The target is the alpha chain of trypsin inhibitor DE5 from Adenanthera pavonina: RELLDVDGNFLRNGGSYYIVPAFRGKGGGLELARTGSETCPRTVVQAPAEQSRGLPARLSTPPRIRYIGPEFYLTIEFEEQKPPSCLRDSNLQWKVEEESQIVKIASKEEEQLFGSFQIKPYRDDYKLVYCEPQQGGR

The starting binder is an antibody Fv: VH: EVQLVQSGAEVKKPGSSVKVSCKASGGFFRRSDLSWVRQAPGQGLEWMGVIILTGGTTNYAQKFQGRVTITADESTSTAYMELSSLRSEDTAVYYCARMHFPRSKDQSWGQGTLVTVSS VL: NFMLTQPHSVSESPGKTVTISCTRSSGSDFEFLVQWYQQRPGSAPTTVIYEDDKRHSGVPDRFSGSIDSSSNSASLTISGLKTEDEADYYCQSEDSDGYYLVFGGGTKLTVL

Folding the sequences together gives this model.
Amino acid sequence: RELLDVDGNFLRNGGSYYIVPAFRGKGGGLELARTGSETCPRTVVQAPAEQSRGLPARLSTPPRIRYIGPEFYLTIEFEEQKPPSCLRDSNLQWKVEEESQIVKIASKEEEQLFGSFQIKPYRDDYKLVYCEPQQGGR
Amino acid sequence: EVQLVQSGAEVKKPGSSVKVSCKASGGFFRRSDLSWVRQAPGQGLEWMGVIILTGGTTNYAQKFQGRVTITADESTSTAYMELSSLRSEDTAVYYCARMHFPRSKDQSWGQGTLVTVSS
Amino acid sequence: NFMLTQPHSVSESPGKTVTISCTRSSGSDFEFLVQWYQQRPGSAPTTVIYEDDKRHSGVPDRFSGSIDSSSNSASLTISGLKTEDEADYYCQSEDSDGYYLVFGGGTKLTVL
Repeated sequence: RELLDVDGNFLRNGGSYYIVPAFRGKGGGLELARTGSETCPRTVVQAPAEQSRGLPARLSTPPRIRYIGPEFYLTIEFEEQKPPSCLRDSNLQWKVEEESQIVKIASKEEEQLFGSFQIKPYRDDYKLVYCEPQQGGR
Repeated sequence: EVQLVQSGAEVKKPGSSVKVSCKASGGFFRRSDLSWVRQAPGQGLEWMGVIILTGGTTNYAQKFQGRVTITADESTSTAYMELSSLRSEDTAVYYCARMHFPRSKDQSWGQGTLVTVSS
Repeated sequence: NFMLTQPHSVSESPGKTVTISCTRSSGSDFEFLVQWYQQRPGSAPTTVIYEDDKRHSGVPDRFSGSIDSSSNSASLTISGLKTEDEADYYCQSEDSDGYYLVFGGGTKLTVL
């Protein structure tokens, strides 16, 4: 089963997409912000403005297959033309903090080649799923 | 721009081995990979294998399995390709190349290393 | 295993347009991304097109890539040909098993 963007096109491996909510009322697309005691905006959050699409995200998997399916484990990286200086050298790769289950930007040391995210069908839309690499089949 | 600088040309006898180095001028990125590709005189490009620099995982083309070893030293930002049991048909220019996906916009090639195998 | 077949040579006049084909010989659909490399005599290859149709940094917009799924082929198109475009061009993709790279045989472009 192929994954489709909002225009009905197949999702490209290495393509850039905005990740926006299926339903209105809870904000717009995904972006970066400071949360807690952070001095750098490393946390992935939903934009407060409904019409904001957030930041574009590059979706990829190491096999250089042209199209992404729901079975692929993906790396997700935000694309920002002028990132804050604290993120200037970062690939803006998403990670999940294990204890908090919050999505944040990985440090260079934390970046991984093989992704831990999947996009799966959910009702008439899609959901984003995280699978820890060491859990096997999870 | 990151550049890949390879070691110099070598002349080898059949049955010996050669070890070619490839240094990244800006250092290796943690998730990057490095492929080795060779080109015999007047011939096309032939992929030999890859090392994924995080963890050191390697994959080799079947033709070279058992004769090629690809390694890397992160502290010196240098990858190595060693080819053993050399034959005259191994005479070629050997390239290292960074063709990593998903960062394929950062692709680059080394200048090449001529290895001549003759008696 | 499969092959990527390119014409051995192509030629065309300055200012004109040339298209270099790259056809997968057999197996499953041509579903892996294609790269194109340029190699001038005595030089290392350089990347021209990556991921089917994206130009590498510094590559003029007269270079373009495309995929034709119906014919299991990829194409490199060079418009406004210049004499500096004379080179060997290689397409590259992955094996359907997904763990090693395959190069086409190369195409010598002559600009007359």

The site centres on a target loop running from T61 to R66. Arginines R64 and R66, with R12 and R58 nearby, make it positively charged, while P62, P63, I65, F72, L113 and F114 offer nonpolar surface. At the start, light CDR-L1 pairs with the loop's backbone, acidic CDR-L2 residues meet the arginines, and heavy CDR-H3 lies against S60 and R64.

Binder residues are marked heavy or light; unmarked residues belong to the target. Numbering is sequential along each chain and follows no antibody scheme. Each trial modifies the reference, the best design so far. All structures and binding changes are computed, with no measurement to confirm them.

## Trial 1

Q: What does heavy F101→T / heavy P102→E / light D53→I do to the starting design?

A: It ranks slightly worse and is dropped. The pose shifts, and threonine loses the phenylalanine's packing against N13, G14, S60 and T61. Heavy E102 forms a salt bridge with R58 but approaches the like-charged E77, while light I53 gives up a bridge to R12. These costs may narrowly outweigh the gain.

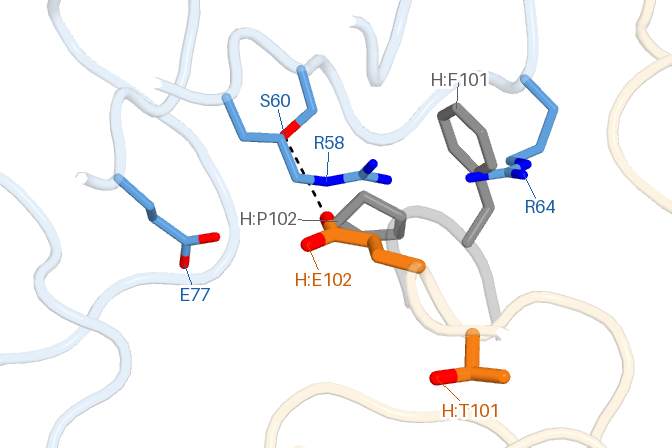
Heavy F101→T / P102→E near R58, S60, R64 and E77, with the old binder laid onto the new pose (old side chains gray, new orange, target blue). Each close-up shows one of several predicted models, with close polar atoms joined by dashes; some don't hold up in repeat predictions, and the text doesn't count them.

## Trial 2

Q: How does heavy D33→E / heavy M99→Y fare?

A: Predicted affinity is about the same, so the reference stays. The longer heavy E33 reaches R64 for a salt bridge, and heavy Y99 rests against that arginine in place of a backbone hydrogen bond. Heavy R31 loses its bridge to E111, possibly cancelling the benefit.

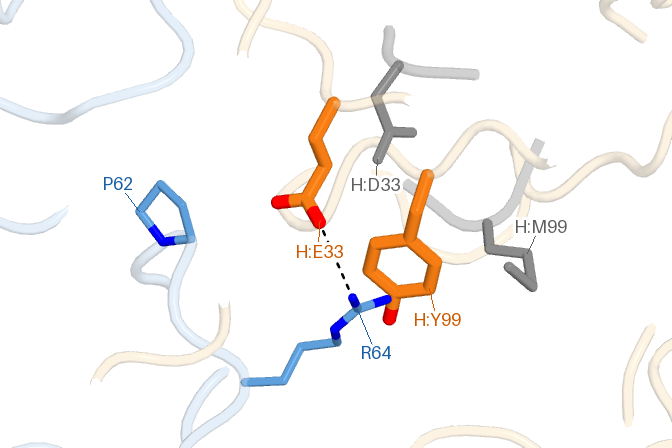
Heavy D33→E / M99→Y beside P62 and R64.

## Trial 3

Q: What follows from light F30→W / light D53→A / light Q92→Y?

A: The set is predicted to be harmless, but brings no gain and is not kept. Light position 30 holds R66 through a backbone hydrogen bond, which tryptophan preserves. Light Y92 finds no lasting partner. Alanine removes light D53's salt bridge to R12, suggesting that this bridge is dispensable.

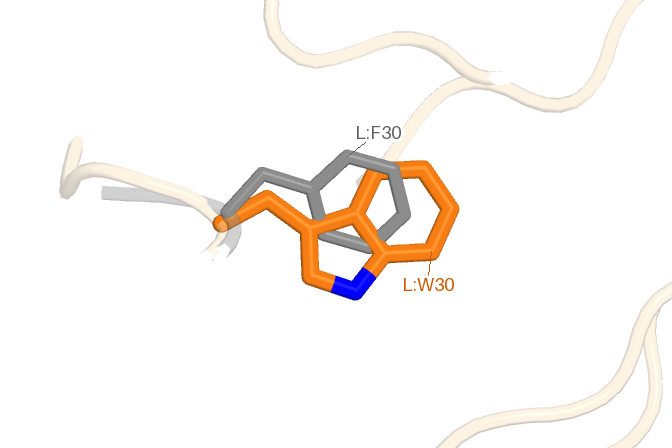
Light F30→W, with no target residue near enough to draw.

## Trial 4

Q: What is the effect of heavy F101→T / light D52→N?

A: The design ranks about level, leaving the reference in place. The heavy ring's packing disappears, as do light D52's salt bridges to R12 and R66. In the shifted pose, heavy R30 reaches the backbone of E80 and S90, which may compensate.

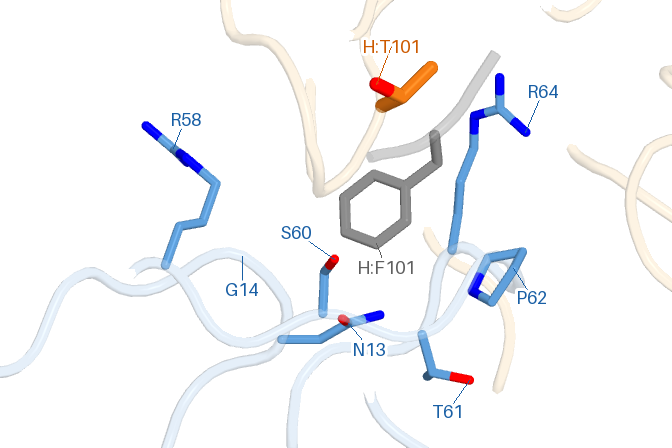
Heavy F101→T among N13, G14, S60, T61 and R64.

## Trial 5

Q: Where does light F30→W / light F32→K / light L101→E lead?

A: The modelled interaction gets slightly weaker, and the set is discarded. Backbone bonds to R66 survive. Light K32 still lies against I65 but no longer against R64, whose positive charge may discourage it. Light E101 makes no stable contact, and no replacement can be blamed individually.

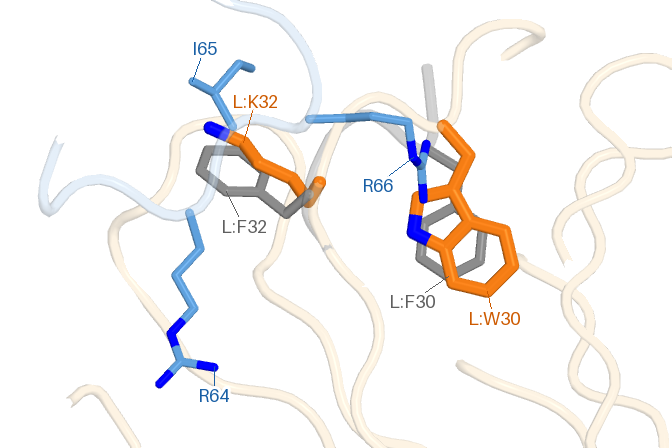
Light F32→K / F30→W alongside R64, I65 and R66.

## Trial 6

Q: What happens with heavy M99→R / light E31→L?

A: Predicted affinity hardly moves, and neither is kept. Light L31 retains the backbone pairing with R66 and adds nonpolar contact with I65. Heavy R99 lies against R64, bringing two positive charges together, so gain and cost may balance.

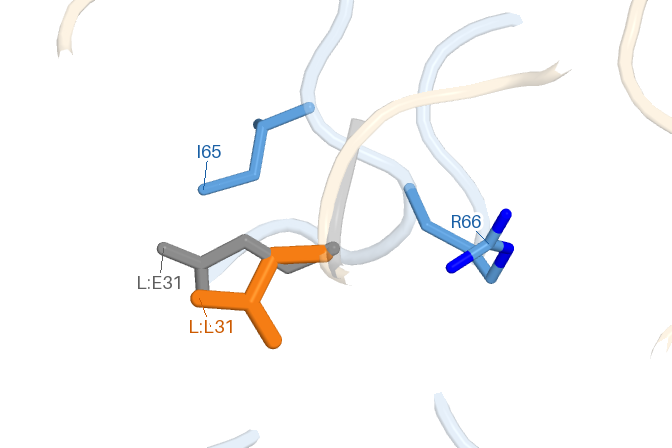
Light E31→L next to I65 and R66.

## Trial 7

Q: How does heavy P102→F / light E31→L / light F32→V compare with the reference?

A: It ranks far worse and is set aside. The replacements remove a rigid proline beside S60 and an aromatic ring against R64 and I65. The binder cannot be placed reliably, so there are no new contacts to explain the drop.

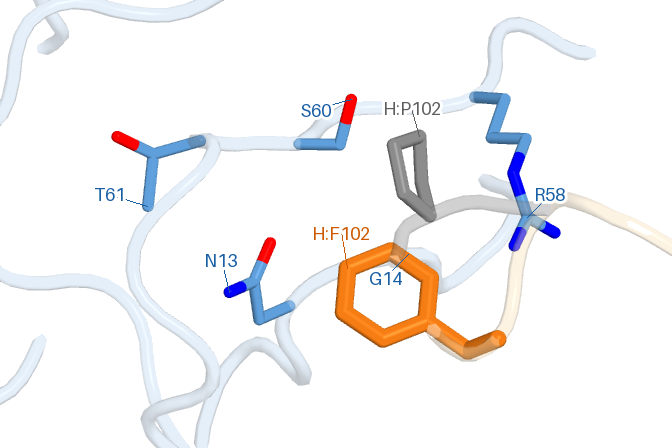
Heavy P102→F near N13, G14, R58 and S60, with the old binder laid onto the new pose.

## Trial 8

Q: What about heavy F101→L / light F32→V?

A: This pair is predicted to be harmful and is dropped. Two rings that touched R64 become smaller aliphatic side chains, and the resulting pose is uncertain. Light V32 is shared with trial 7, which makes it a suspect without isolating it.

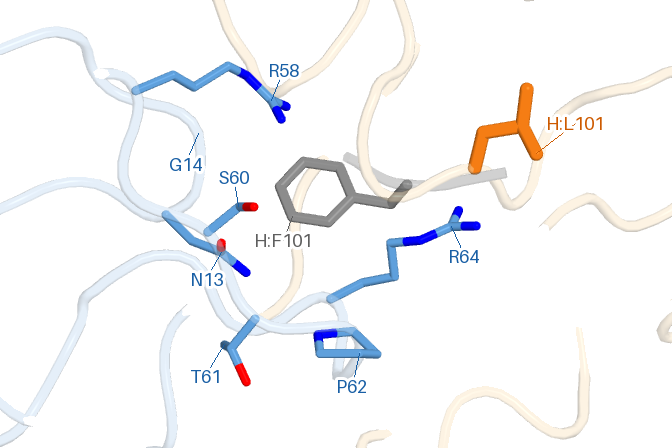
Heavy F101→L amid N13, G14, S60, T61 and R64.

## Trial 9

Q: What does light F32→E / light L101→E bring?

A: The modelled interaction is essentially unchanged, and so is the reference. Light E32 keeps the backbone bond to R66 but loses the packing against R64 and I65. Neither new glutamate forms a salt bridge, so acidity near arginines seems insufficient without suitable geometry.

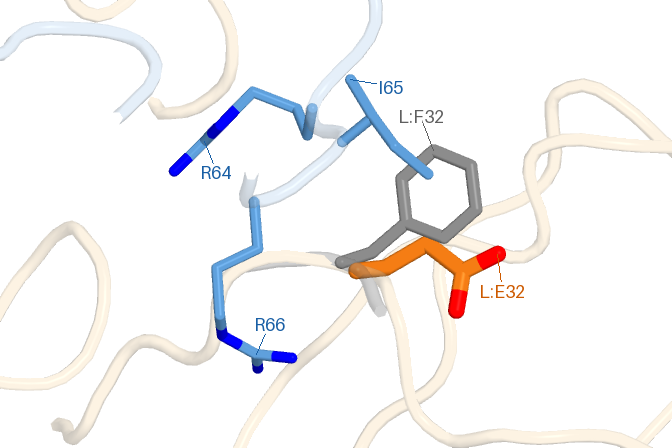
Light F32→E beside R64, I65 and R66.

## Trial 10

Q: How does heavy M99→W / heavy P102→E turn out?

A: It ranks about the same and is not adopted. Tryptophan keeps the backbone bond to R64 and adds packing there. Heavy E102 hydrogen-bonds to S60 but again sits near E77, where repulsion may offset the added contacts.

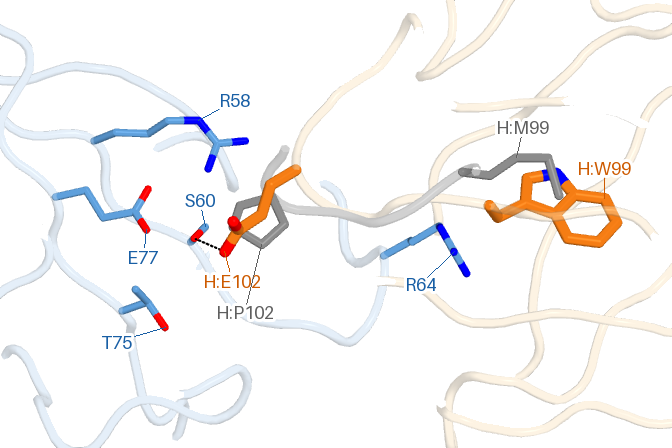
Heavy P102→E / M99→W with R58, S60, R64 and E77.

## Trial 11

Q: What comes of heavy M99→R / light E31→L / light F32→V?

A: Predicted affinity is far lower, and the reference stands. Only light V32 separates this design from the neutral trial 6, implicating valine in this background. Losing the ring's contact with R64 and I65 seems an incomplete explanation, since glutamate was tolerated there. Without a dependable pose, the mechanism remains unknown.

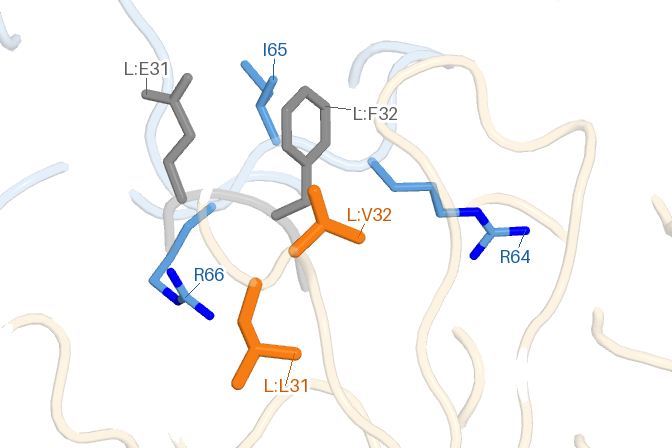
Light F32→V / E31→L near R64, I65 and R66.

## Trial 12

Q: How does heavy F28→S / heavy P102→F / light F32→T fare?

A: It ranks slightly better and becomes the reference. Heavy F102 meets P62, a plausible nonpolar match, where proline had contacted R58 and S60. Light T32 keeps the backbone bond to R66, and heavy position 28 has no stable contact before or after. Threonine resembles valine in shape, so its hydroxyl may matter, but the contacts do not show why, or which replacement helps.

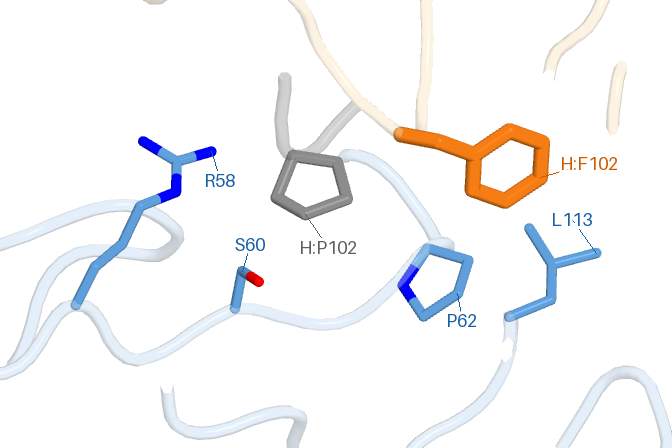
Heavy P102→F among R58, S60, P62 and L113.

## Trial 13

Q: What is the result of light E51→Q / light D52→W / light Y99→M?

A: The modelled interaction gets much weaker, so none is kept. The two acids had formed salt bridges with R58, R12 and R66, whereas light Y99 only grazed P62 and F114. Removing both charges while adding bulk is a plausible cause, though no trustworthy pose supports it.

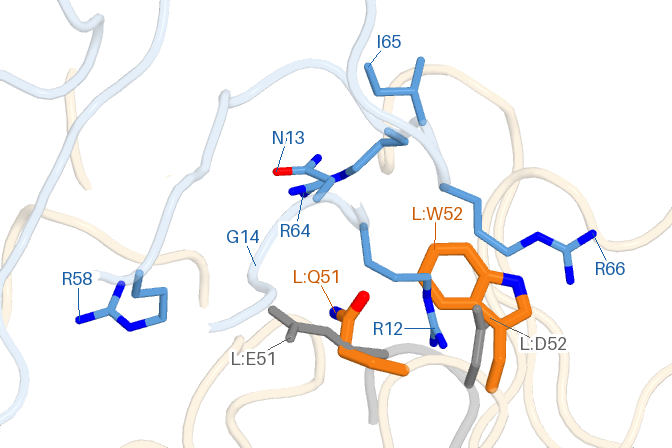
Light E51→Q / D52→W near R12, R58, R64 and R66.

## Trial 14

Q: And heavy R103→Y / light D52→Q / light E94→Y?

A: These are predicted to be very harmful together and are discarded. Each removes charge pairing: heavy R103 with E77, light D52 with R12 and R66, and light E94 with R64. The combined loss probably matters, but the new arrangement is too uncertain to read.

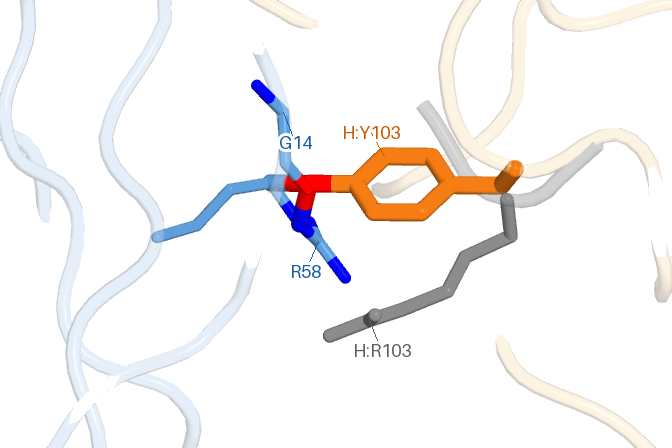
Heavy R103→Y near G14 and R58, with the old binder laid onto the new pose.

## Trial 15

Q: What does heavy S104→D / light E31→L / light L33→D do?

A: The design ranks far worse and is dropped. Light L33 had nestled against R64 and R66, and aspartate may be a poor substitute along their hydrocarbon stems. Light L31 was tolerated earlier, but heavy D104 could contribute, and the model settles on no reliable placement.

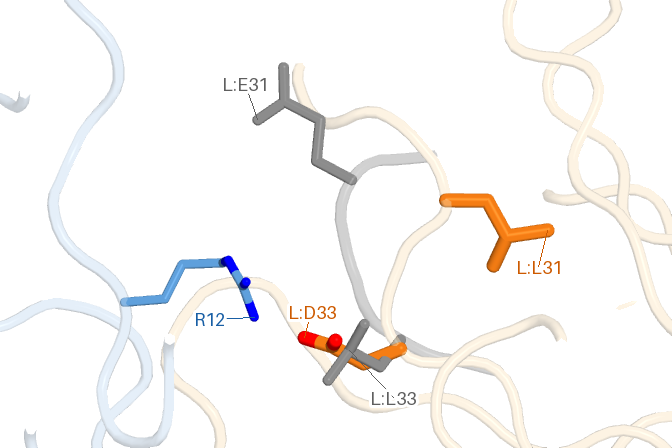
Light L33→D / E31→L with R12, the old binder laid onto the new pose.

## Trial 16

Q: Where does heavy R31→S / light Q35→D / light E51→D lead?

A: Predicted affinity is slightly higher, and all three enter the reference. Light D35 turns a hydrogen bond with R64 into a salt bridge, and light D51 bridges to R64 instead of R58. Light E94 loses its own bridge to R64, while heavy S31 largely lets go of E111. Gathering short acids around R64 may explain the small net gain.

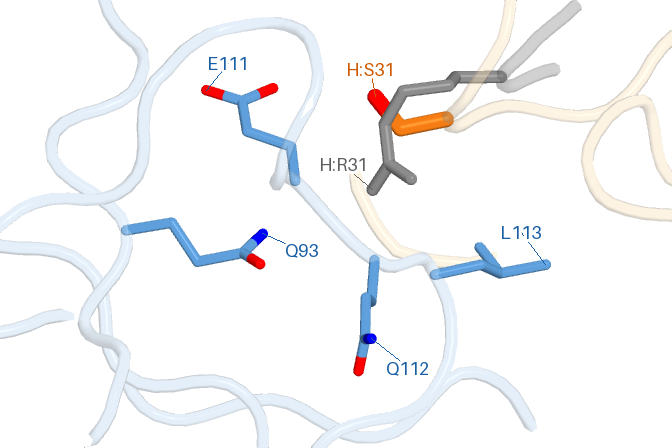
Heavy R31→S beside Q93, E111, Q112 and L113.

## Trial 17

Q: What happens with heavy F102→I / light S96→Y?

A: The pair is predicted to be helpful and is carried forward. Isoleucine keeps the contacts with R58 and L113, fits against S60, P62 and T75, and adds a backbone bond to S60. Light Y96 covers P63, I65 and F72, where serine only brushed P63. Both plausibly improve the nonpolar fit, though their contributions are not separated.

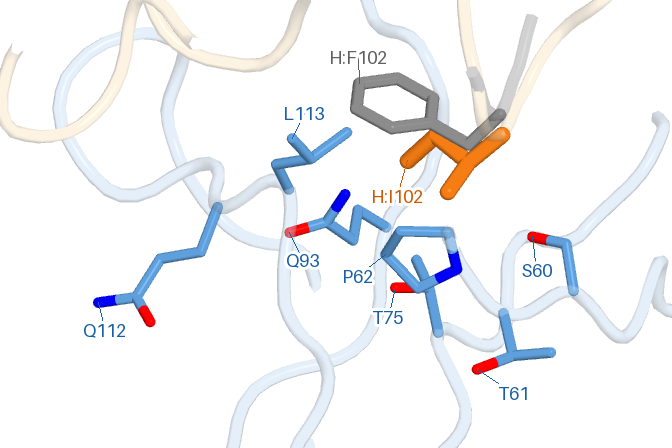
Heavy F102→I among S60, P62, T75 and L113.

## Trial 18

Q: How does heavy S31→W / light T32→D compare?

A: Predicted affinity is much lower, so the reference holds. Tryptophan adds bonds to the backbone of K108 and E111, but light D32 loses threonine's packing against R64. Heavy I102 also loses its S60 backbone bond and P62 contact, and heavy I52 leaves F114. Gains at the edge may come at the expense of the central fit.

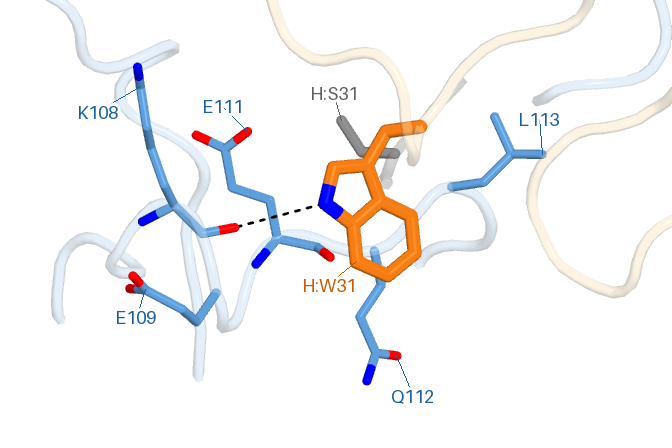
Heavy S31→W near K108, E111, Q112 and L113.

## Trial 19

Q: What follows from heavy I102→F / light L33→Y?

A: The modelled interaction gets weaker, and neither is kept. Light Y33 adds hydrogen bonds to R12, N13 and R66, but the pose shifts. Heavy F102 reaches P63 and F114 while giving up T75 and the backbone bonds to R58 and S60. This fits a preference for isoleucine, although the bulkier light residue may share responsibility.

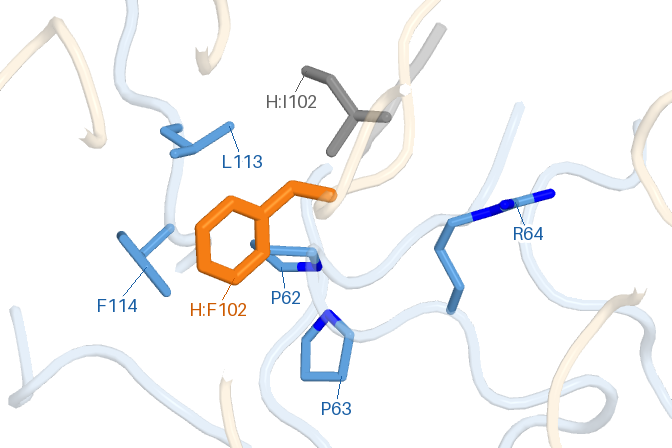
Heavy I102→F near P62, P63, L113 and F114, with the old binder laid onto the new pose.

## What the target wants

The best design overall comes from trial 17: VH: EVQLVQSGAEVKKPGSSVKVSCKASGGSFRSSDLSWVRQAPGQGLEWMGVIILTGGTTNYAQKFQGRVTITADESTSTAYMELSSLRSEDTAVYYCARMHFIRSKDQSWGQGTLVTVSS VL: NFMLTQPHSVSESPGKTVTISCTRSSGSDFETLVDWYQQRPGSAPTTVIYDDDKRHSGVPDRFSGSIDSSSNSASLTISGLKTEDEADYYCQSEDYDGYYLVFGGGTKLTVL

It carries heavy F28→S / R31→S / P102→I and light F32→T / Q35→D / E51→D / S96→Y. It ranks far better than the start, with moderate confidence in its predicted interface.

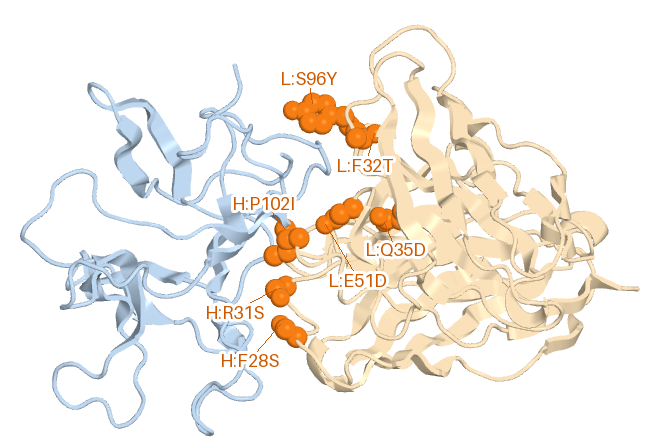
The final complex, target pale blue and binder pale orange, with side chains that differ from the start as orange spheres.

The predictions favor well-placed acids around the target's arginines: light D35 and D51 at R64, and light D52 at R12 and R66. Heavy R103 supplies the opposite charge for E77 and E111. Light positions 30 to 33 hold the central loop through backbone bonds, with threonine at 32 and leucine at 33 also resting against R64.

They also favor close nonpolar packing, with a branched isoleucine at heavy 102 among P62, T75 and L113, and an aromatic tyrosine at light 96 over P63, I65 and F72. Heavy F101 remains against P62 and R64.

They argue against valine at light 32 and, less certainly because the replacements came in groups, against removing several salt bridges together, aspartate at light 32 or 33, and large rings at heavy 31 or light 33. Added contacts seem useful only when the fit around the central loop survives.